Shaping a nanobody against an acidic face of a HicB-like antitoxin protein

An aspartate on an exposed strand sits at the heart of this binding site, ringed by hydroxyl groups from the starting nanobody. It belongs to the target, a HicB-like antitoxin domain-containing protein from Dehalococcoides mccartyi. All structures here are models, and computation, not experiment, decides whether a mutation strengthens binding, weakens it or leaves it alone.

Target sequence: METISKNLDYYMGLPYTVVIEPDEDNDGGTYYVARALELTGCIGDGDTPEEALESLAIHKRMWIESQLADGASIPEPQQKFNDYTKLIA

Starting nanobody: QVQLVESGGGLVQAGGSLRLSCAASGRTASIYLVGWFRQAPGKEREFVAAITLPSGRTYYADSVKGRFTISRDNAKNTVYLQMNSLKPEDTAVYYCAARVDYYRGINSPSLYDYWGQGTQVTVSS

Co-folded model of the target and the binder:
């Protein structure tokens, strides 16, 4: 059981799975899309992988704030492992 | 849940300008991309323009490049389509659409999760 409040700072510190993929814009240039896979719709983009990650971090904060404001559940990374983690520890 | 409401349509003479607005409400923080589509009578819905909300990257159909400009105001949860040098061929119902997930491609209506009710744009000769 978590002993700390599950607030914005809690979720921002979790090791979500991040995928970065290149894509082509309409004019054939390359840009990058970064996604937090456990957080549907939590997406950033940019002209470089680094900018896409920076964009993702900004939008992850907003995404989590929106979910907390709505009282919606927020997936945690390795959510299926949470029960198994108790067995290992 | 996201709701989209278009506004700004109307009747304009050829060569004129209109600005359409797409106001988003609900769980707007999850929206990745907003696009504009249009549908003329008897035709299929066609892609016009799109913008990514995180970085503001824009896309345009060839038929509107140089005449239309898409932009966003994330603080107001609103996307704009500035339409200049309008032609009678631009006459259509204009729809905004939002998509929360990433997929490759932008042109297909099936890629968009939420749709507005549409706003009529009529360009007279």
């Amino acid at each position: 059981m978590e002993t700390i409040s599950k607030n914005l700072d809690y979720y921002m510190g979790l090791p979500y799975t991040v995928v970065i993929e290149p894509d082509e814009d309409n004019d054939g240039g390359t840009y990058y899309v970064a996604r937090a896979l456990e957080l549907t719709g939590c997406i950033g983009d940019g002209d470089t992988p680094e900018e896409a990650l920076e964009s993702l971090a900004i939008h992850k904060r907003m995404w989590i704030e929106s979910q907390l404001a709505d009282g919606a559940s927020i997936p945690e990374p390795q959510q299926k492992f949470n029960d198994y983690t108790k067995l290992i520890a | 849940q996201v709701q989209l409401v278009e506004s700004g349509g109307g009747l304009v003479q050829a060569g004129g300008s209109l600005r359409l607005s797409c106001a988003a409400s609900g769980r707007t923080a999850s929206i990745y991309l907003v696009g504009w589509f249009r549908q003329a009578p008897g035709k299929e819905r066609e892609f016009v323009a799109a913008i990514t909300l995180p970085s503001g990257r824009t896309y345009y159909a060839d038929s509107v490049k140089g005449r239309f400009t898409i932009s966003r105001d994330n603080a107001k949860n609103t996307v704009y389509l500035q339409m200049n040098s309008l032609k009678p061929e631009d006459t259509a119902v204009y729809y905004c659409a939002a998509r929360v997930d990433y997929y490759r491609g932008i042109n297909s209506p099936s890629l968009y999760d939420y749709w507005g009710q549409g706003t009529q744009v009529t360009v007279s000769s």

Numbering runs sequentially along each chain, with no antibody scheme, and mutations are always in the binder. The central aspartate is target Asp45, hydrogen-bonded by binder Tyr32, Thr52 and Ser55. To one side lie the target's Tyr31 and an acidic stretch from Glu21 to Asp27, and to the other a helix bearing His59 and Gln67. Each variant is built on the running best, initially the starting nanobody, and compared with it.

The first variant combines Y32F and R57N. In CDR1, Tyr32 rests against target Ile43 and Asp45, while Arg57 in CDR2 lies on target Tyr31 and forms salt bridges with Asp25 and Asp47. The pair is predicted to be very harmful. No reliable complex emerges, plausibly because a hydroxyl and a positive charge are both withdrawn from an acidic surface.

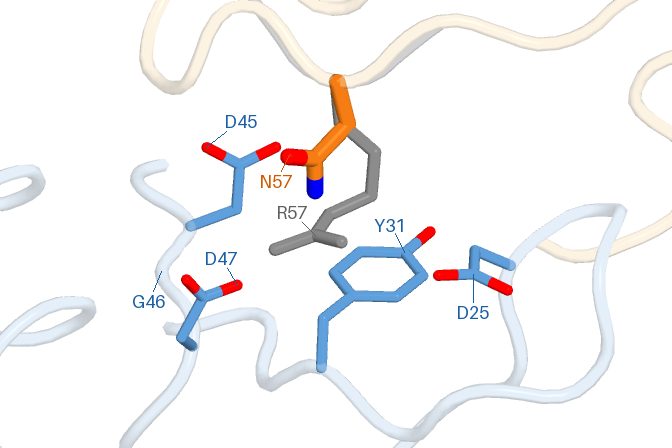
R57N overlaid on the earlier pose near target Asp25, Tyr31, Asp45 and Asp47, with the old side chain gray, the new one orange and target residues blue. The close-ups each come from a single predicted structure, whose polar contacts are dashed; the description keeps to bonds found in a majority of the models.

Next come R27Y and P54K. Arg27 bonds to Gln67 and pairs with Asp70 on the target helix, and Pro54 sits against target Gly44, Asp45 and His59. The prediction is that these mutations are harmful. The nanobody's placement becomes uncertain, and either the lost salt bridge or a long, charged lysine in the proline's snug spot could be responsible.

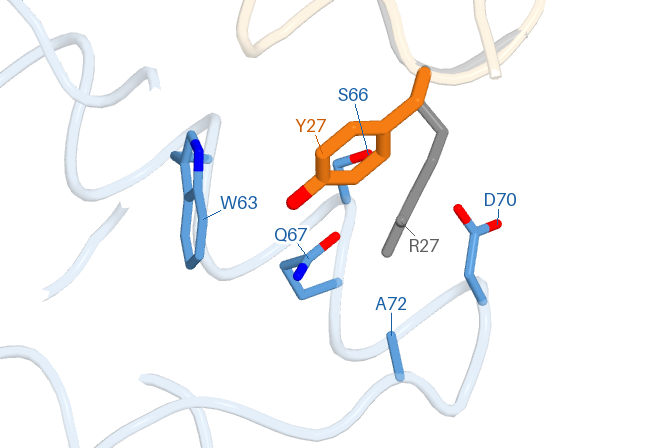
R27Y overlaid on the earlier pose, beside target Trp63, Gln67 and Asp70.

R57W and Y59H replace the salt-bridging arginine and its CDR2 neighbour Tyr59, which touches target Asp25 and Asn26 and bonds to Tyr31. Together they are computed to be very harmful. There is no dependable pose to inspect, but tryptophan cannot offer the aspartates a countercharge, which may be part of the cost.

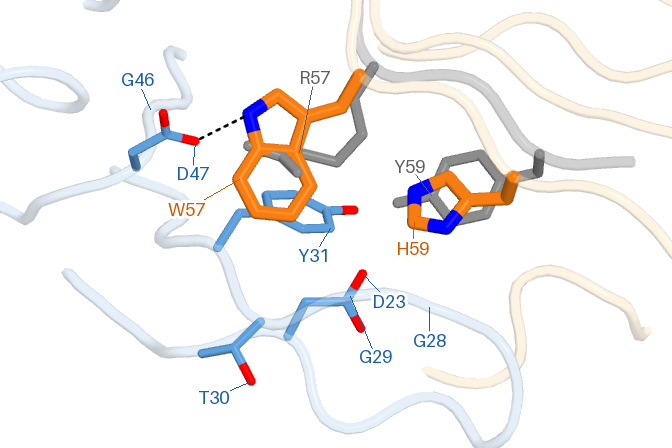
R57W and Y59H near target Asp23, Tyr31 and Asp47.

P54S changes the proline beside target His59, and D101M changes a CDR3 aspartate that only grazes target Thr40, Gly41 and Ile43. This variant is predicted to be harmful, and it docks without conviction. Serine would supply less nonpolar surface than proline, though its effect cannot be separated from the methionine's.

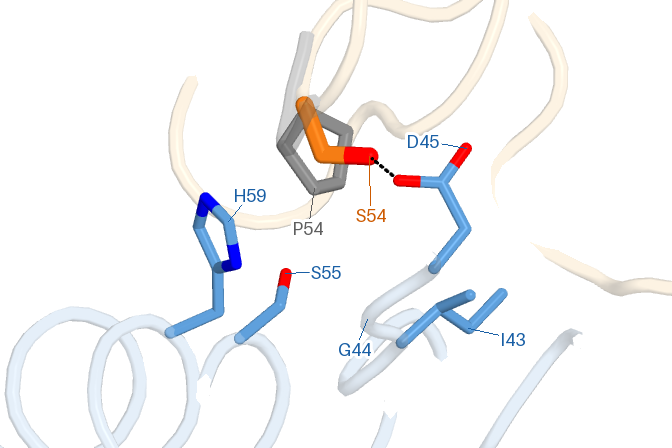
P54S among target Gly44, Asp45, Ser55 and His59.

D101M appears again with R27V, which replaces the arginine reaching target Gln67 and Asp70. A very harmful effect is predicted, with no trustworthy binding mode. Valine can make neither of the arginine's polar interactions, but again the methionine may share the blame.

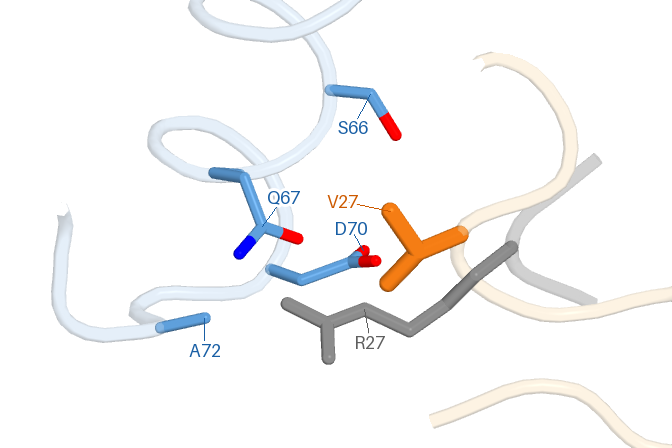
R27V beside target Ser66, Gln67 and Asp70.

T52Y is a single mutation, at the CDR2 threonine that bonds to target Asp45. It is predicted to be helpful and joins the running best. The new ring lies against Asp45 and target Tyr31 and makes a hydrogen bond to the latter, so the gain probably comes from spanning neighbouring strands. The interface also shifts: binder Tyr102 picks up target Ile43 and binder Phe47 meets target Asn26, while binder Arg27 gives up its salt bridge.

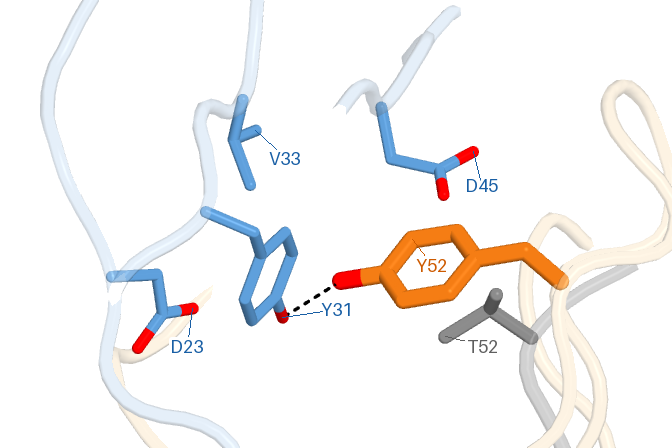
T52Y with target Asp23, Tyr31, Val33 and Asp45.

On this background, S30K alters a CDR1 serine at the fringe of target Thr40, Gly41 and Trp63, and Y52L replaces the ring on target Tyr31 and Asp45. The combination is modelled as very harmful. No clear pose results. Leucine lacks both the flat face and the hydroxyl of tyrosine, and the added lysine may also be hard to accommodate.

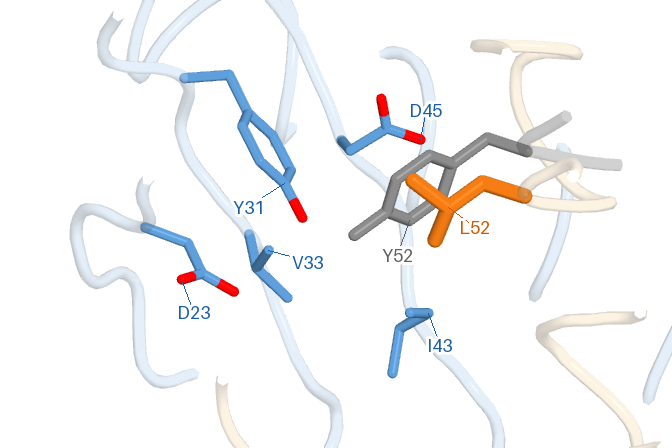
Y52L near target Tyr31, Val33, Ile43 and Asp45.

R104Y and N107G both fall in CDR3. Here Arg104 pairs with target Glu21, bonds to the backbone of Pro22 and leans on Asp23, whereas Asn107 just brushes target Asn26. The mutations are predicted to be very harmful, leaving the complex ill defined. Losing a cation beside the acidic stretch is one likely cost, and a loop loosened by glycine is another.

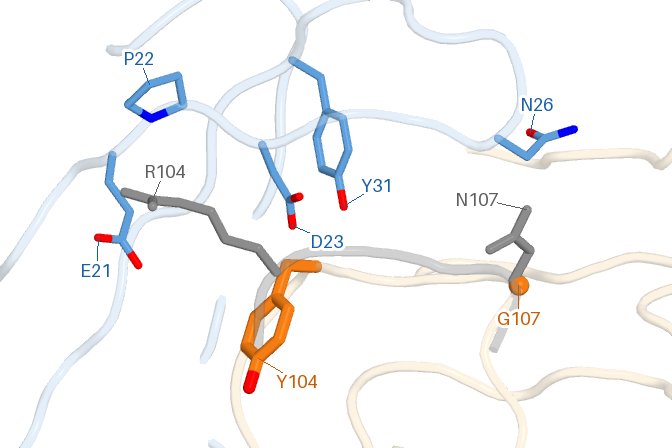
R104Y and N107G overlaid on the earlier pose, near target Glu21, Pro22, Asp23 and Asn26.

Y32M and Y52F exchange two tyrosines, the first resting on target Ile43 and the second on target Tyr31 and Asp45. In the prediction this is very harmful, and the nanobody finds no convincing seat. Phenylalanine keeps the ring, which hints that the hydroxyl of Tyr52 matters, but the change at position 32 could also account for the loss.

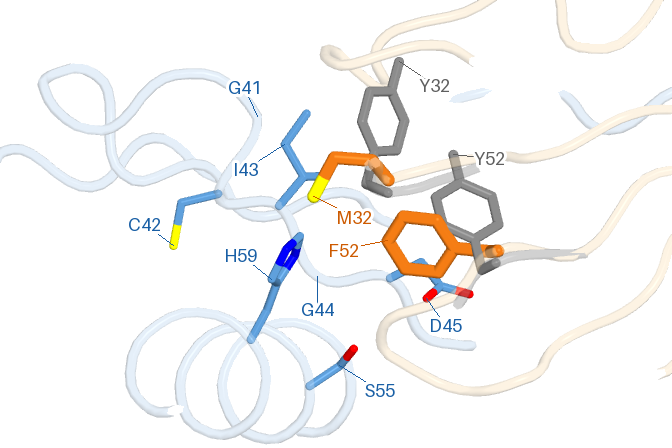
Y52F and Y32M overlaid on the earlier pose, with target Ile43, Asp45 and His59.

P54V and Y59K act on CDR2, where Pro54 now touches target His59 and Tyr59 touches target Asp25. The pair is predicted to be helpful, and both mutations are carried forward. Val54 fits against Ser55, Ile58 and His59 of the target helix. Lys59 bonds to the backbone of target Glu24 and lies along Asp25, Asn26 and Tyr31. Broader nonpolar packing and a positive charge near the acidic stretch both make sense, and neither can be credited alone.

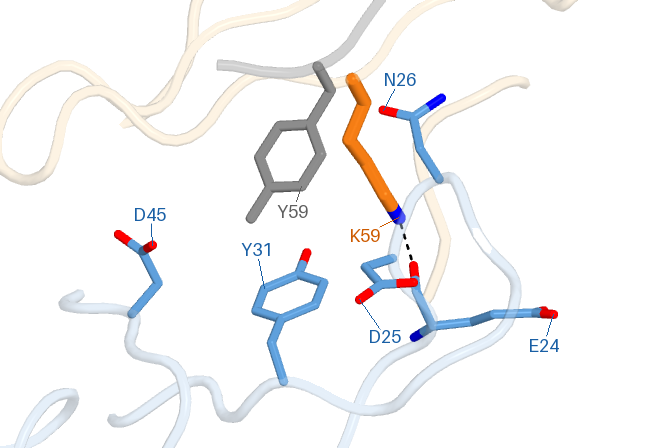
Y59K beside target Glu24, Asp25, Asn26 and Tyr31.

R104K, by itself, swaps the arginine that bonds to the backbone of target Pro22. It is predicted to be harmless, with binding about unchanged, so the running best stays as it is. The lysine only skims target Pro22 and Asp23, suggesting that this hydrogen bond is dispensable, at least while the charge remains.

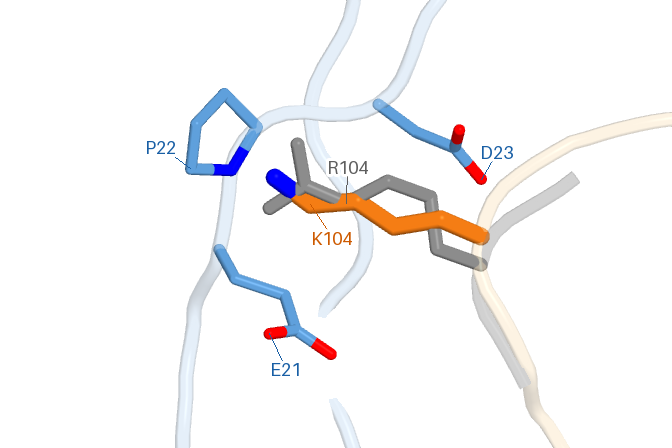
R104K next to target Glu21, Pro22 and Asp23.

A29D changes a CDR1 alanine whose backbone bonds to target His59, and Y52V changes the tyrosine spanning target Tyr31 and Asp45. The computed effect is very harmful. Asp29 hardly reaches target Ser66 and Gln67, Val52 keeps only a glancing contact with target Asp45, and binder Val54 and Arg57 lose some packing. Valine seems too short to replace the ring, and another carboxylate may be unwelcome on so acidic a target.

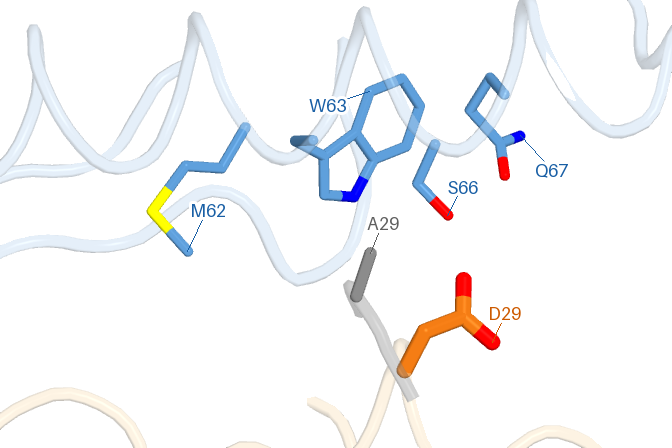
A29D near target Met62, Trp63, Ser66 and Gln67.

With Y32N and V100T, the residues replaced are the tyrosine on target Ile43 and a CDR3 valine joined backbone to backbone with target Gly41. This variant is predicted to be very harmful and gives no reliable pose. Both side chains become more polar, which may suit the surface around Ile43 poorly.

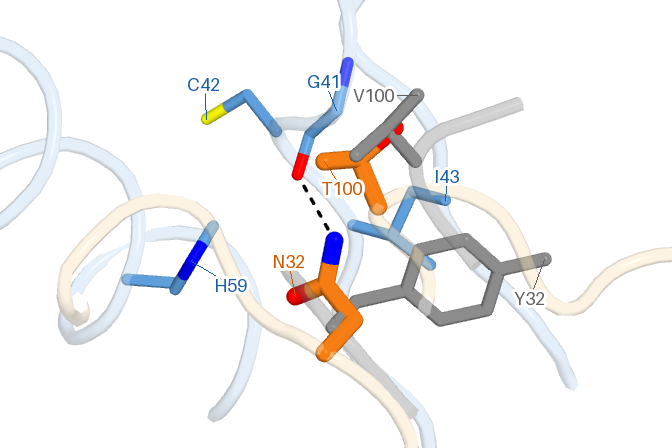
Y32N and V100T with target Gly41, Cys42, Ile43 and His59.

I31E and R57S follow. Ile31 is in marginal contact with target His59, while Arg57 lies on target Tyr31 and pairs with Asp45 and Asp47. Modelling finds the two very harmful, with no settled docking. Removing a positive charge and adding a negative one probably both work against this carboxylate-rich face.

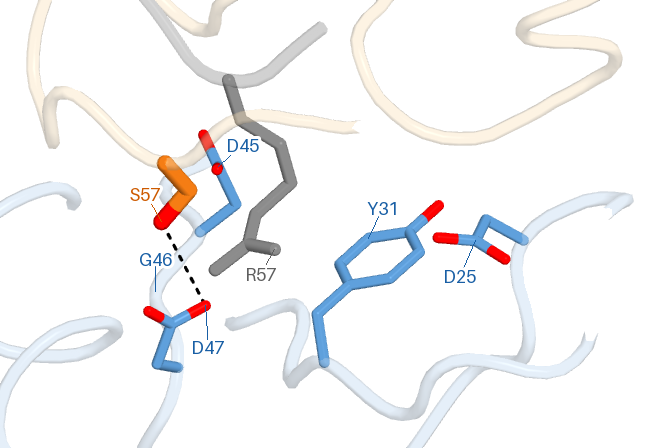
R57S among target Asp25, Tyr31, Asp45 and Asp47.

V54S replaces the valine against the target helix, and G105H a CDR3 glycine lightly touching target Asp23. They are predicted to be very harmful. Ser54 still meets target His59 and gains a bond to the backbone of Ile43, but no longer reaches target Ser55 or Ile58. His105 finds no lasting partner, and binder Arg27 and Ala29 lose their hydrogen bonds to the helix. A polar bond may be a poor trade for valine's packing, although losing the glycine could also distort CDR3.

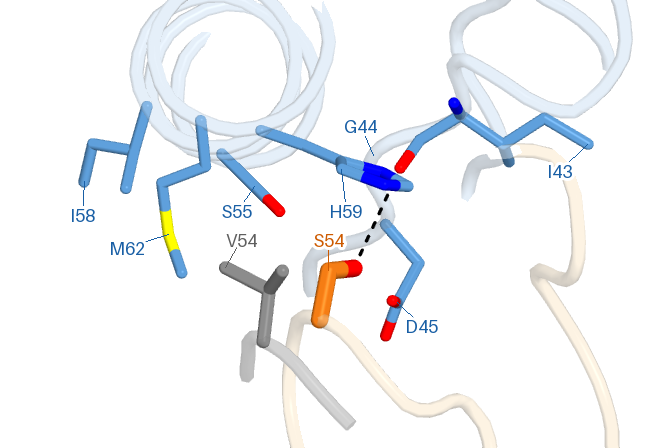
V54S with target Ile43, Ser55, Ile58 and His59.

In CDR1, S30R changes the serine skirting target Thr40, Gly41 and Trp63, and Y32G the tyrosine on target Ile43. The predicted result is very harmful, and the binding mode is unresolved. Glycine leaves no side chain to cover the isoleucine, and arginine may crowd the serine's spot.

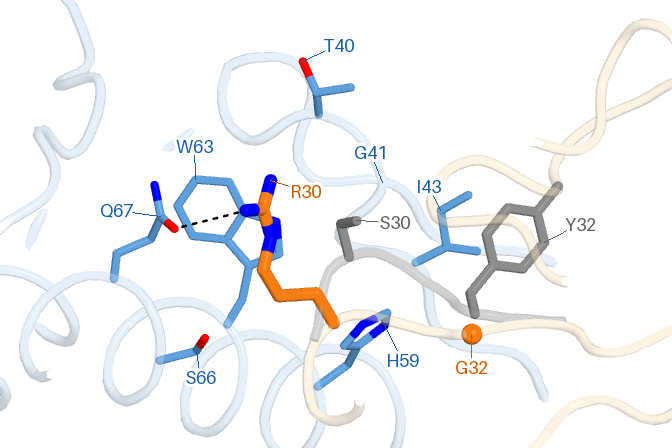
S30R and Y32G near target Thr40, Gly41, Ile43 and Trp63.

R99P is paired with R104K in CDR3. Arg99 has no consistent contact with the target, and Arg104 bonds to the backbone of target Pro22. This pair is predicted to be helpful and becomes the running best. Lys104 keeps that bond, Pro99 makes no steady contact either, and binder Val100 loses its bond to target Gly41, so the contacts do not explain the gain. Since R104K alone was neutral, the proline is implicated, alone or with the lysine, perhaps by stiffening the base of the loop.

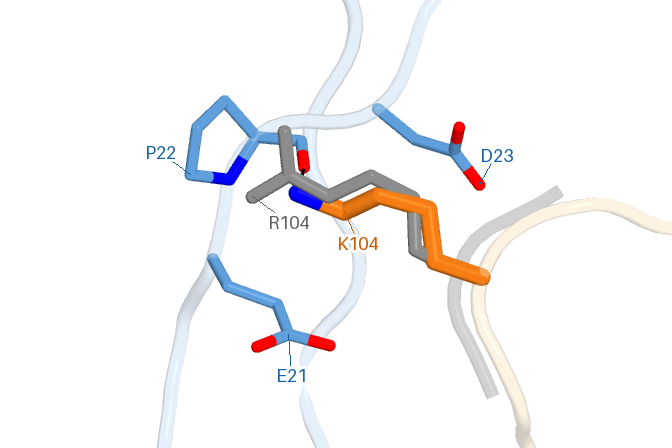
R104K beside target Glu21, Pro22 and Asp23.

K59L and Y102L introduce two leucines. Lys59 bonds to target Tyr31 and the backbone of Glu24, while Tyr102 spreads over target Glu21, Val33, Arg35 and Ile43 and bonds to Asp23. The change is computed to be harmful. Leu59 lies along target Asp25, Asn26 and Tyr31 without hydrogen bonds, and Leu102 scarcely reaches target Ile43. A new bond from binder Tyr103 to target Arg35 apparently cannot make up for the lost polar contacts and aromatic surface.

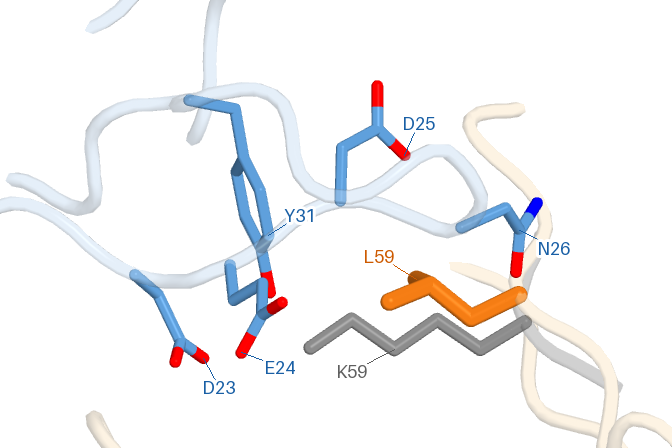
K59L near target Glu24, Asp25, Asn26 and Tyr31.

Y32S changes only the tyrosine resting on target Ile43. It is predicted to be harmful. Serine still touches the isoleucine, and binder Tyr52 now does too, but binder Lys59 loses its hold on target Tyr31. The large ring probably helps seat the whole nanobody, which would fit the losses in every paired variant that replaces it.

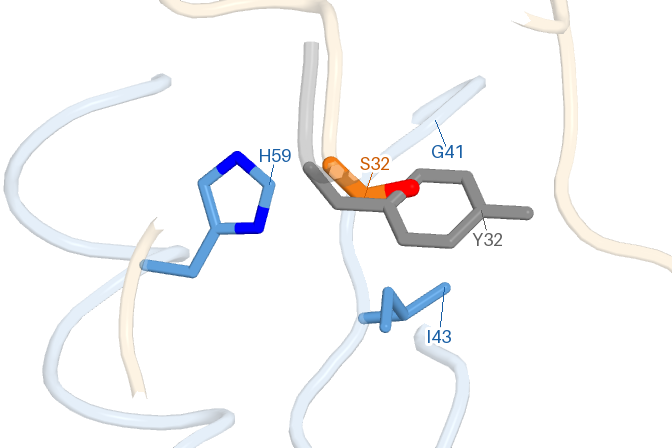
Y32S with target Gly41, Ile43 and His59.

The best design overall carries T52Y, P54V, Y59K, R99P and R104K. It is predicted to bind far better than the start, with a confidently modelled interface.

Final nanobody: QVQLVESGGGLVQAGGSLRLSCAASGRTASIYLVGWFRQAPGKEREFVAAIYLVSGRTKYADSVKGRFTISRDNAKNTVYLQMNSLKPEDTAVYYCAAPVDYYKGINSPSLYDYWGQGTQVTVSS

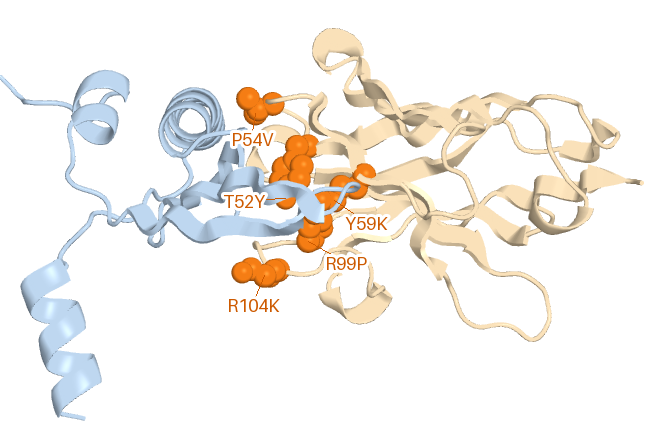
The whole final complex, with the target pale blue, the binder pale orange and side chains that differ from the start as orange spheres.

The predictions favor a binder whose CDR2 covers target Asp45 and Tyr31 with aromatic surface, hydrogen bonds and positive charge. Tyrosine at binder position 52 is the one improvement shown by a single mutation. Around it, binder Ser55 bonds to the central aspartate, Arg57 pairs with target Asp25, Asp45 and Asp47, and a lysine at 59 follows the acidic stretch. Position 54 appears to want a compact nonpolar side chain such as valine against the target helix.

On the flanks, the predictions favor keeping binder Tyr32 on target Ile43, binder Tyr102 across the strands and binder Arg27 at the helix. Position 104 accepts arginine or lysine, and proline at 99 seems to help indirectly. The clearest thing to avoid is shrinking Tyr32. On the less direct evidence of paired mutations, the predictions also disfavor replacing the binder's Tyr52, Arg57 or Tyr102, putting a polar residue at 54, and bringing new carboxylates to this already acidic surface.